# Reading a nanobody's interface with a Verrucomicrobiota toxin

The surface this nanobody covers is mostly helical, with arginines beside small and hydrophobic residues and a strand and a loop at its edges. It belongs to a Verrucomicrobiota protein, the cytotoxic translational repressor of a toxin-antitoxin stability system. All structures and binding effects here are computed, not measured.

Target: MKSVRIEATLRKKIRGKPLAQRRAIGRRIAEIQEAIGKPHLHRGLGLRKLRDEYFEVRLGLQERLVFENTSDALVFEFIGNHDEVKRFLRGR

Starting nanobody: QVQLQESGGGSVQAGGSLRLSCVASGSIFGISLMDWYRQAPGKQRELVAGISRSGSTDYGDFVKGRFTISRDNAKNTVYLQMDSLKPEDTAVYYCAALKGLLEDPFRAYWGHGTQVTVSS

Here is the predicted structure of the unmutated complex.
């Protein structure tokens, strides 16, 4: 199972959220970590490949959680709406 | 390393009850949240219930008061009491433990699952 890393700027943003939202984010990360490399677990995750090795998953109605699938880790880097994710990717 | 061992699954008629247990062992310091998930064939895995280290609980919408999560901290065990069981509750039930989401470093652990079968 790949390790999980959470970029410092994302970690700080998550820390500022209500407890229920922090739990939802943690649960989604755990689900992604378990599912990577196990196709029978991909159903219902809302996992979408962006570009290169970047992926997004839905988190509630408007937010997306963005991560990079590297050879040794899942690197979670950003949370935001559709337009914010597009802007995030442009700076990459 | 954390190991999770589920038990208590089995077959029961509709309307019946089961109690699932999940024992956590190994390097369990820092587990902040223990969850039950379930997955039926062809369906997505879904949250059933969760309980924090302090005892705060939450439940999936479909539970509607039929299931109760609880914890025995001395035994590092989490329970899921399932009452008024329906055939739709037939699934493999998984225990999960989450460490360190907001502090350092995130780790999630999953059990191998226990089968629950509810016959009409």
């Amino acid at each position: 199972m790949k390790s999980v890393r959470i970029e410092a700027t994302l970690r700080k943003k998550i820390r500022g959220k209500p407890l229920a939202q922090r739990r939802a984010i943690g649960r989604r990360i755990a689900e992604i970590q378990e599912a990577i490399g196990k196709p029978h677990l991909h159903r219902g995750l809302g996992l979408r490949k962006l570009r290169d090795e970047y992926f997004e998953v839905r988190l509630g109605l408007q937010e997306r959680l963005v991560f990079e699938n590297t050879s040794d880790a899942l690197v979670f880097e950003f949370i935001g709406n559709h337009d914010e994710v597009k802007r995030f990717l442009r700076g990459r | 390393q954390v190991q999770l061992q589920e038990s208590g699954g089995g077959s029961v008629q509709a309307g019946g009850s089961l109690r699932l247990s999940c024992v956590a062992s190994g390097s369990i310091f820092g587990i902040s949240l223990m969850d039950w998930y379930r997955q039926a064939p062809g369906k997505q895995r879904e949250l059933v219930a969760g309980i924090s280290r302090s005892g705060s609980t939450d439940y999936g919408d479909f539970v509607k008061g039929r299931f109760t999560i609880s914890r025995d901290n001395a035994k590092n065990t989490v329970y899921l009491q399932m009452d008024s069981l329906k055939p739709e509750d037939t699934a493999v039930y998984y225990c999960a433990a989450l460490k360190g989401l907001l502090e350092d470093p995130f780790r999630a652990y999953w059990g191998h699952g226990t089968q629950v079968t509810v016959s009409s």

Numbering runs sequentially along each chain, with no antibody scheme. Each round mutates the nanobody's working design, the best so far, and is compared with it.

## CDR3 and the helical face

Round 1 puts glutamate in place of Asp104, which only grazes target Arg11. Predicted affinity rises, and the mutation stays. Glu104 packs against Arg11 and forms a salt bridge, probably thanks to its extra methylene of reach.

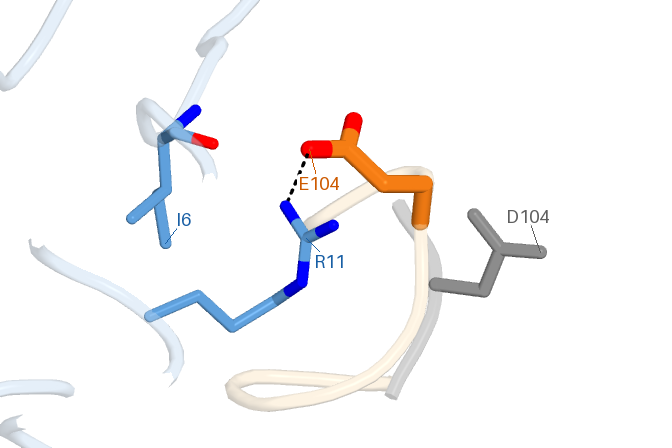
Glutamate in place of Asp104 near Ile6 and Arg11, with the old side chain gray, the new one orange and target residues blue. Each close-up shows one of several predicted models, with close polar atoms joined by dashes; the description keeps to bonds found in a majority of the models.

Round 2 tries alanine in place of Thr57, which has no lasting contact, and isoleucine in place of Leu98, which rests on target Gly26, Arg27 and Ala30. The pair is expected to help and joins the working design. Ile98 keeps the same partners, while the hydrogen bond to target Arg23 shifts from binder Ser52 to the backbone of binder Ser56. Neither mutation can be credited alone.

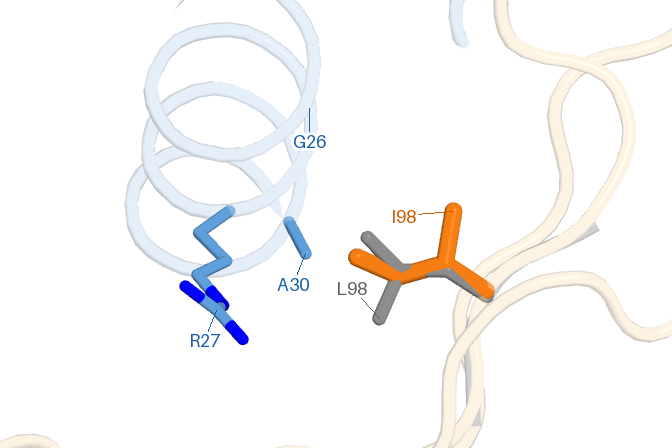
Isoleucine in place of Leu98, with target Gly26, Arg27 and Ala30.

Round 3 places threonine in place of Phe106, whose ring covers target Val4, Ile6, Ile29 and Ala30. Computed binding goes down sharply, so phenylalanine remains. Thr106 gains a backbone hydrogen bond to target Gln33 but packs only on Val4, and binder Tyr37 loses target Glu31. Threonine seems too small for this hydrophobic patch.

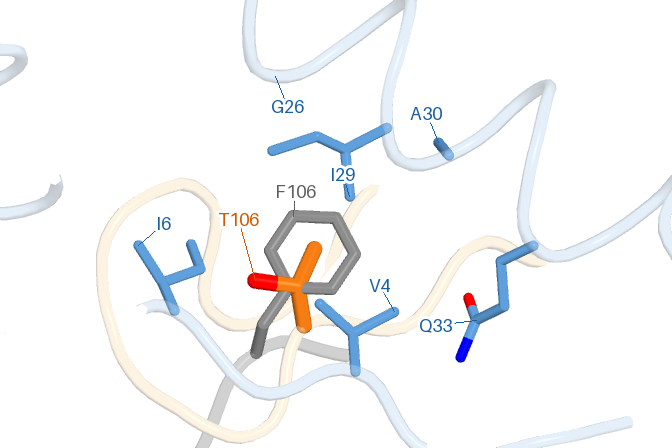
Threonine in place of Phe106, with target Val4, Ile6, Ile29, Ala30 and Gln33.

## Around target Arg23 and Arg27

Round 4 combines glutamate in place of Asp58, which forms salt bridges with both arginines, and leucine in place of Ile98, on target Gly26, Arg27 and Ala30. This is predicted to be harmful and is dropped. Glu58 keeps both bridges, but Leu98 misses Ala30 and binder Ser56 lets go of Arg23. Side-chain shape may matter here as well as charge.

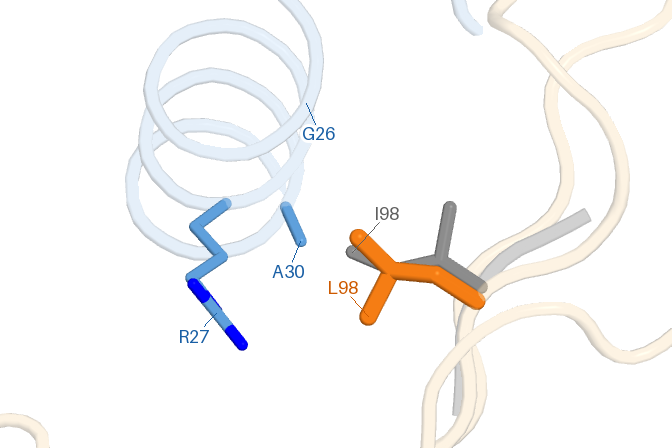
Leucine in place of Ile98, with target Gly26, Arg27 and Ala30.

Round 5 has tyrosine in place of Leu33, which lies against both arginines, and serine in place of their salt-bridge partner Asp58. Predicted affinity falls, and neither is kept. Tyr33 packs on Arg23 and hydrogen-bonds to its backbone, while Ser58 merely brushes the arginines. The missing charge is a plausible cause.

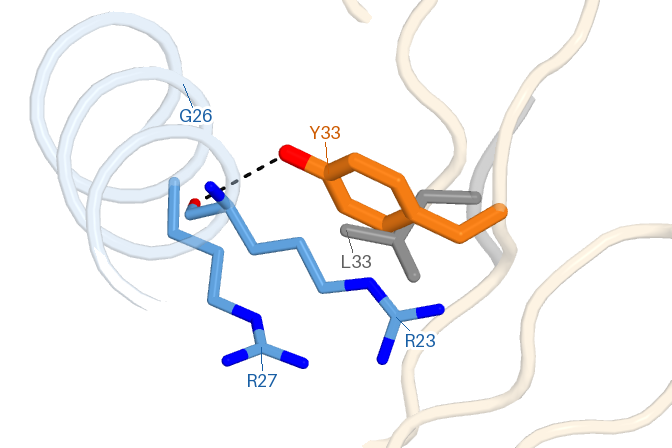
Tyrosine in place of Leu33, with target Arg23, Gly26 and Arg27.

Round 6 uses serine in place of Leu33, on the two arginines, and aspartate in place of Ile98, on target Gly26, Arg27 and Ala30. The pair is computed to be strongly unfavorable and is discarded. Ser33 hardly reaches Arg23, and Asp98 finds no stable partner. Even near an arginine, an acid is apparently a poor substitute for close packing.

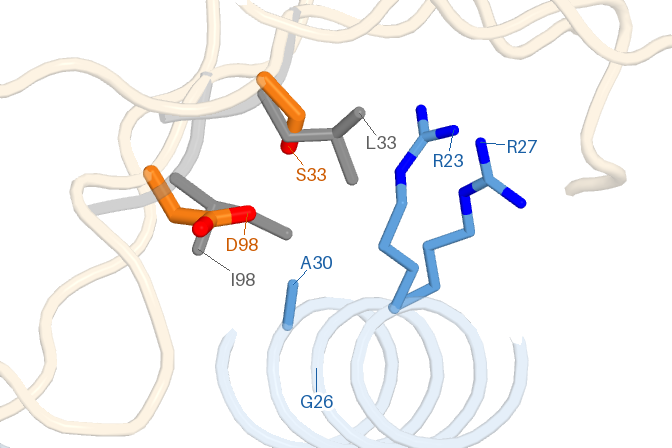
Serine in place of Leu33 and aspartate in place of Ile98, with target Arg23, Gly26, Arg27 and Ala30.

Round 7 introduces glutamate in place of Leu33, again on the arginines, and tyrosine in place of Leu102, which packs on target Ile14, Arg15 and Arg22. Computed binding goes up, and both enter the working design. Glu33 forms salt bridges with Arg23 and Arg27, and the backbone of binder Gly50 bonds to Arg23. Tyr102 gives up Ile14 but keeps its other contacts and adds a hydrogen bond to Arg22. Both new side chains plausibly suit arginine better than leucine does.

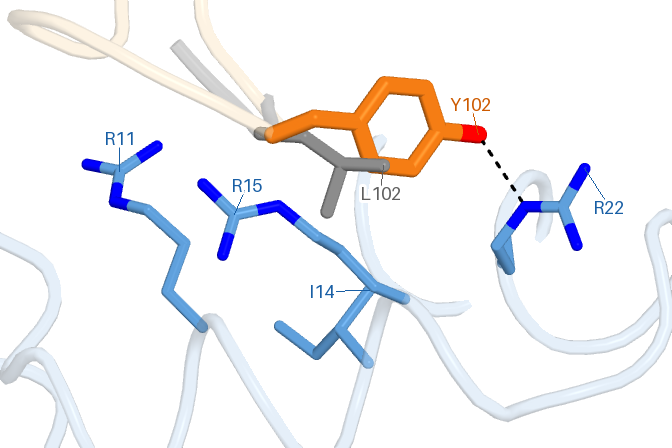
Tyrosine in place of Leu102, with target Arg11, Ile14, Arg15 and Arg22.

## Along the helix from Arg23 to Ala30

Round 8 tests isoleucine in place of Ala108, which touches target Ala30. It is expected to hurt, so alanine stays. Ile108 still meets Ala30, but binder Tyr37 loses target Glu31 and binder Asp35 stops packing on target Arg27. The added bulk may nudge the neighboring surface away.

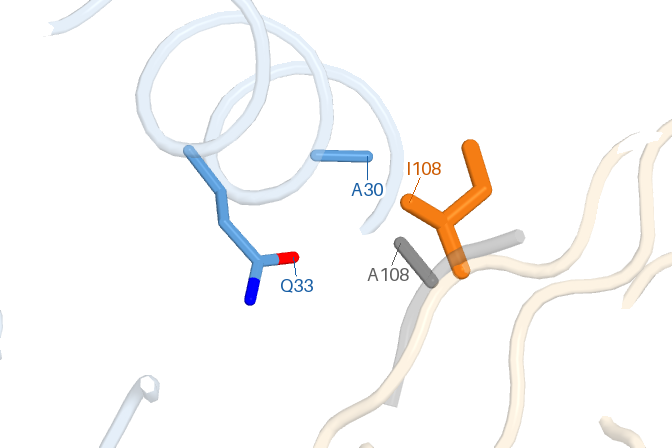
Isoleucine in place of Ala108, with target Ala30 and Gln33.

Round 9 sets tyrosine in place of Asp35, which packs on target Arg27 and forms a salt bridge with it. Predicted affinity falls steeply, and the mutation is rejected. Tyr35 only packs there, and binder Glu33 and Ile98 lose Arg27 as well. The ring probably disturbs this arginine's whole network, besides removing a charge.

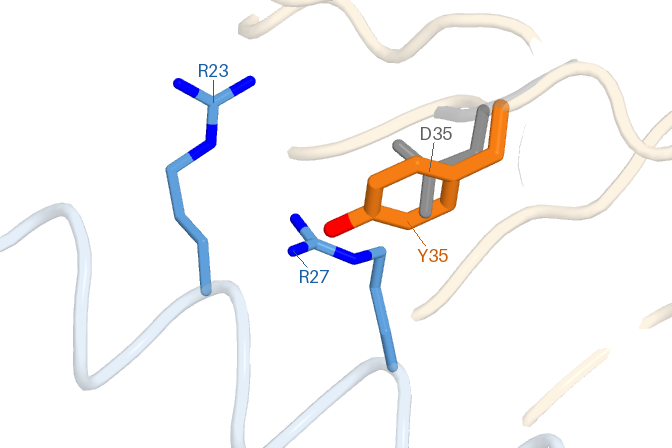
Tyrosine in place of Asp35, with target Arg23 and Arg27.

Round 10 pairs leucine in place of Glu33, which bridges target Arg23 and Arg27, with threonine in place of Phe106, on the hydrophobic patch. This is predicted to be very harmful, and neither is adopted. No reliable binding arrangement emerges, so contacts cannot explain it, though Thr106 alone was already costly in the predictions.

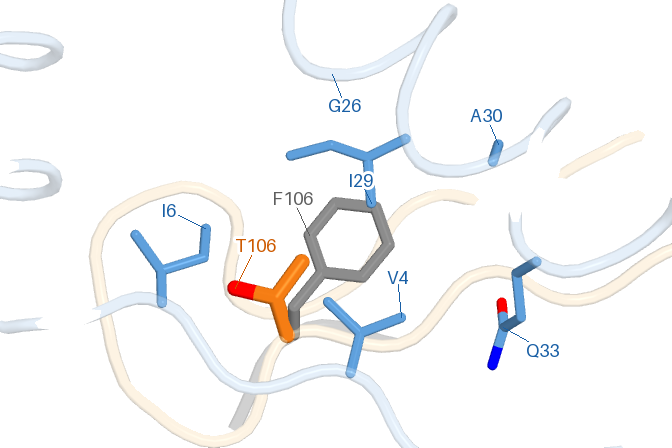
Threonine in place of Phe106, with target Val4, Ile6, Ile29, Ala30 and Gln33.

Round 11 brings leucine in place of Tyr102, on target Arg15 and Arg22, and isoleucine in place of Ala108, on target Ala30. Computed binding goes down a long way, leaving the working design unchanged. Leu102 regains target Ile14 but lacks the hydrogen bond to Arg22, while binder Ile98 and Phe106 both lose Ala30. The drop exceeds that for Ile108 alone, suggesting that Tyr102 contributes.

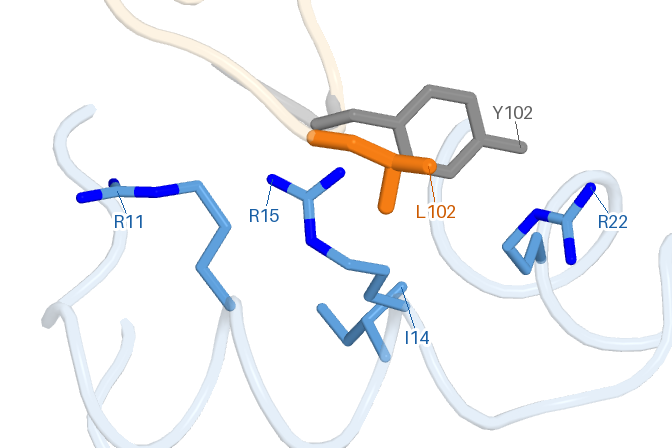
Leucine in place of Tyr102, with target Arg11, Ile14, Arg15 and Arg22.

Round 12 takes leucine in place of Glu33, the partner of target Arg23 and Arg27, again with isoleucine in place of Ala108, on target Ala30. The combination is expected to hurt badly and is set aside. Leu33 offers packing without salt bridges, and the losses of round 8 recur. This also fares worse than Ile108 alone, which points to the value of Glu33's charge.

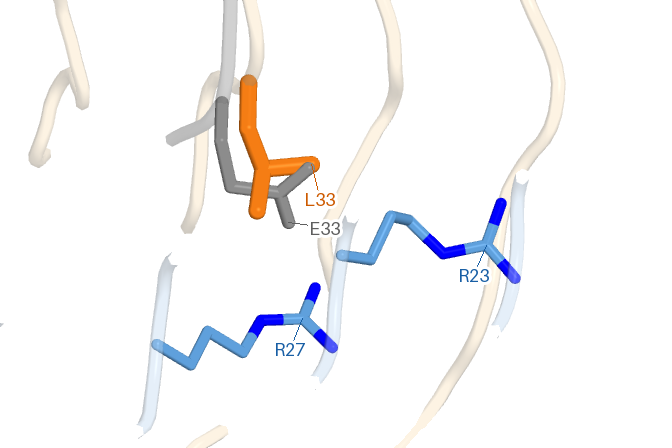
Leucine in place of Glu33, with target Arg23 and Arg27.

## The CDR2 and CDR3 contacts

Round 13 puts glutamate in place of both Ile98, on target Gly26, Arg27 and Ala30, and Phe106, on the hydrophobic patch. Predicted affinity falls drastically, and both are dropped. The modelled complex is too uncertain to yield contacts, but burying two charges against largely nonpolar surface would likely be costly.

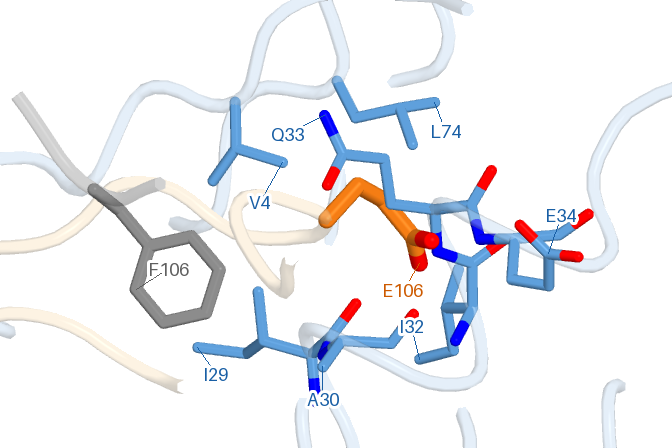
Glutamate in place of Phe106, laid onto the earlier design's pose, with target Val4, Ile29, Ala30, Gln33 and Glu34.

Round 14 tries histidine in place of Asp58, which bridges target Arg23 and Arg27, and aspartate in place of Leu101, which packs on target Ile14, Arg22 and Gly26. The result is computed to be highly unfavorable and is not kept. With no trustworthy pose, lost charge pairing and lost hydrophobic packing both remain possible explanations.

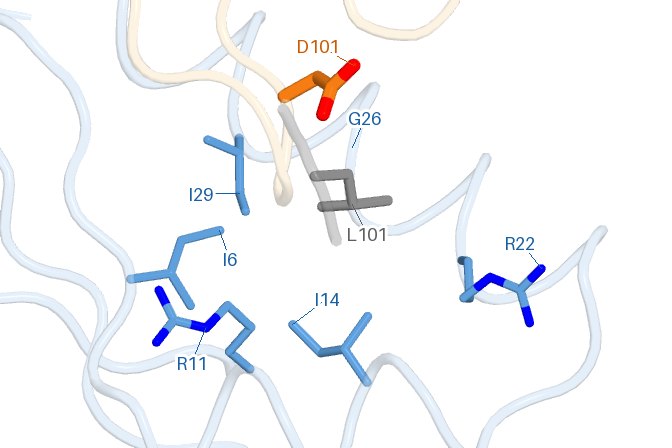
Aspartate in place of Leu101, with target Arg11, Ile14, Arg22 and Gly26.

Round 15 has tyrosine in place of Gly50, whose backbone bonds to target Arg23, and aspartate in place of Tyr102, on target Arg15 and Arg22. Computed binding goes down heavily, so the working design stands. Again the pose is unresolved. Crowding at position 50 or losing the ring at 102 could be responsible.

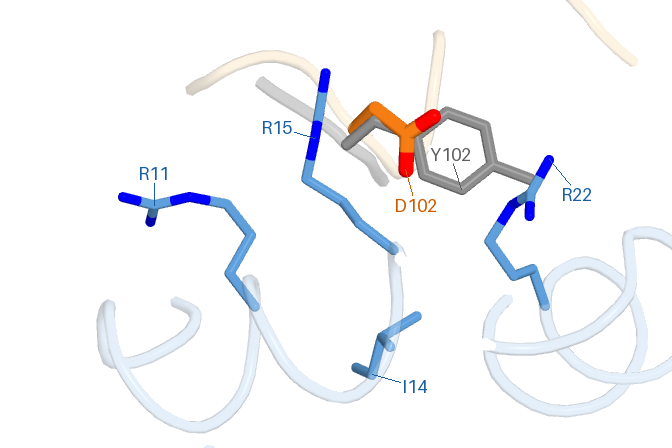
Aspartate in place of Tyr102, with target Arg11, Ile14, Arg15 and Arg22.

Round 16 uses glutamine in place of both Asp58, which bridges target Arg23 and Arg27, and Tyr102, on target Arg15 and Arg22. This is predicted to be harmful and is not carried forward. Gln58 packs on Arg23 and hydrogen-bonds to Arg27, while Gln102 only skims its neighbors. Neutral amides seem unable to make up for the charge and the ring together.

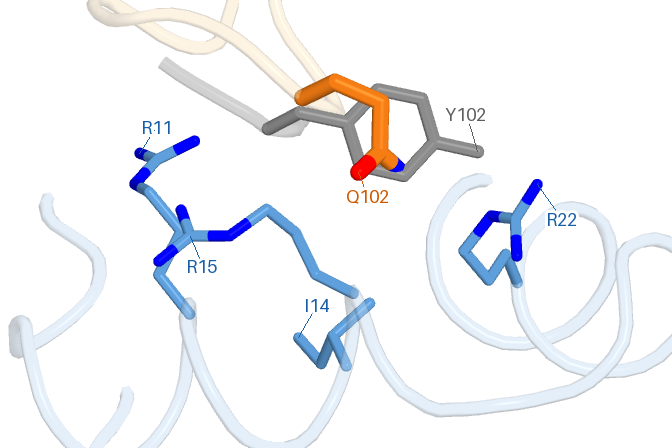
Glutamine in place of Tyr102, with target Arg11, Ile14, Arg15 and Arg22.

## What this target wants

The best design comes from round 7 and carries Glu33, Ala57, Ile98, Tyr102 and Glu104. Its predicted binding is far better than the starting nanobody's, and its interface is modelled with confidence.

Final nanobody: QVQLQESGGGSVQAGGSLRLSCVASGSIFGISEMDWYRQAPGKQRELVAGISRSGSADYGDFVKGRFTISRDNAKNTVYLQMDSLKPEDTAVYYCAAIKGLYEEPFRAYWGHGTQVTVSS

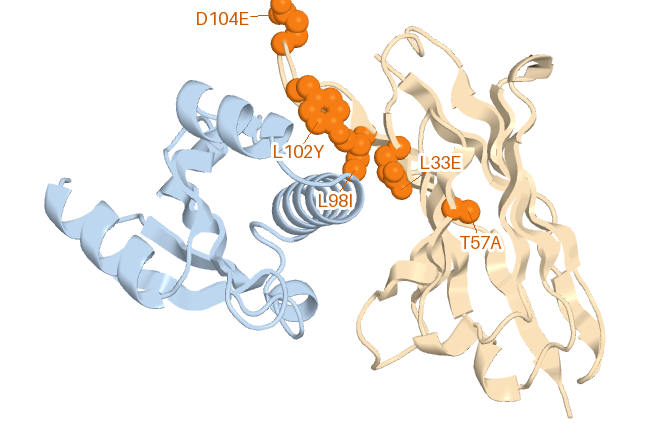
The final complex, with the target pale blue, the binder pale orange and side chains that differ from the start as orange spheres.

The predictions favor acids at binder positions 33, 35 and 58, around target Arg23 and Arg27. In CDR3 they favor phenylalanine at 106 over target Val4, Ile6, Ile29 and Ala30, tyrosine at 102 against target Arg15 and Arg22, and a small residue at 108. They also lean toward hydrophobic side chains at 98 and 101 and glycine at 50, although these were only changed in pairs. Glutamate is preferred to aspartate at 104, but its bridge to target Arg11 does not persist in the final model.

The predictions argue against extra bulk at 35 or 108, removing the acids around the arginine pair, and shrinking Phe106. Despite the target's many arginines, they also discourage trading CDR3's packing residues for acids: negative charge seems to pay only where it can reach an arginine without giving up hydrophobic contact that the interface depends on.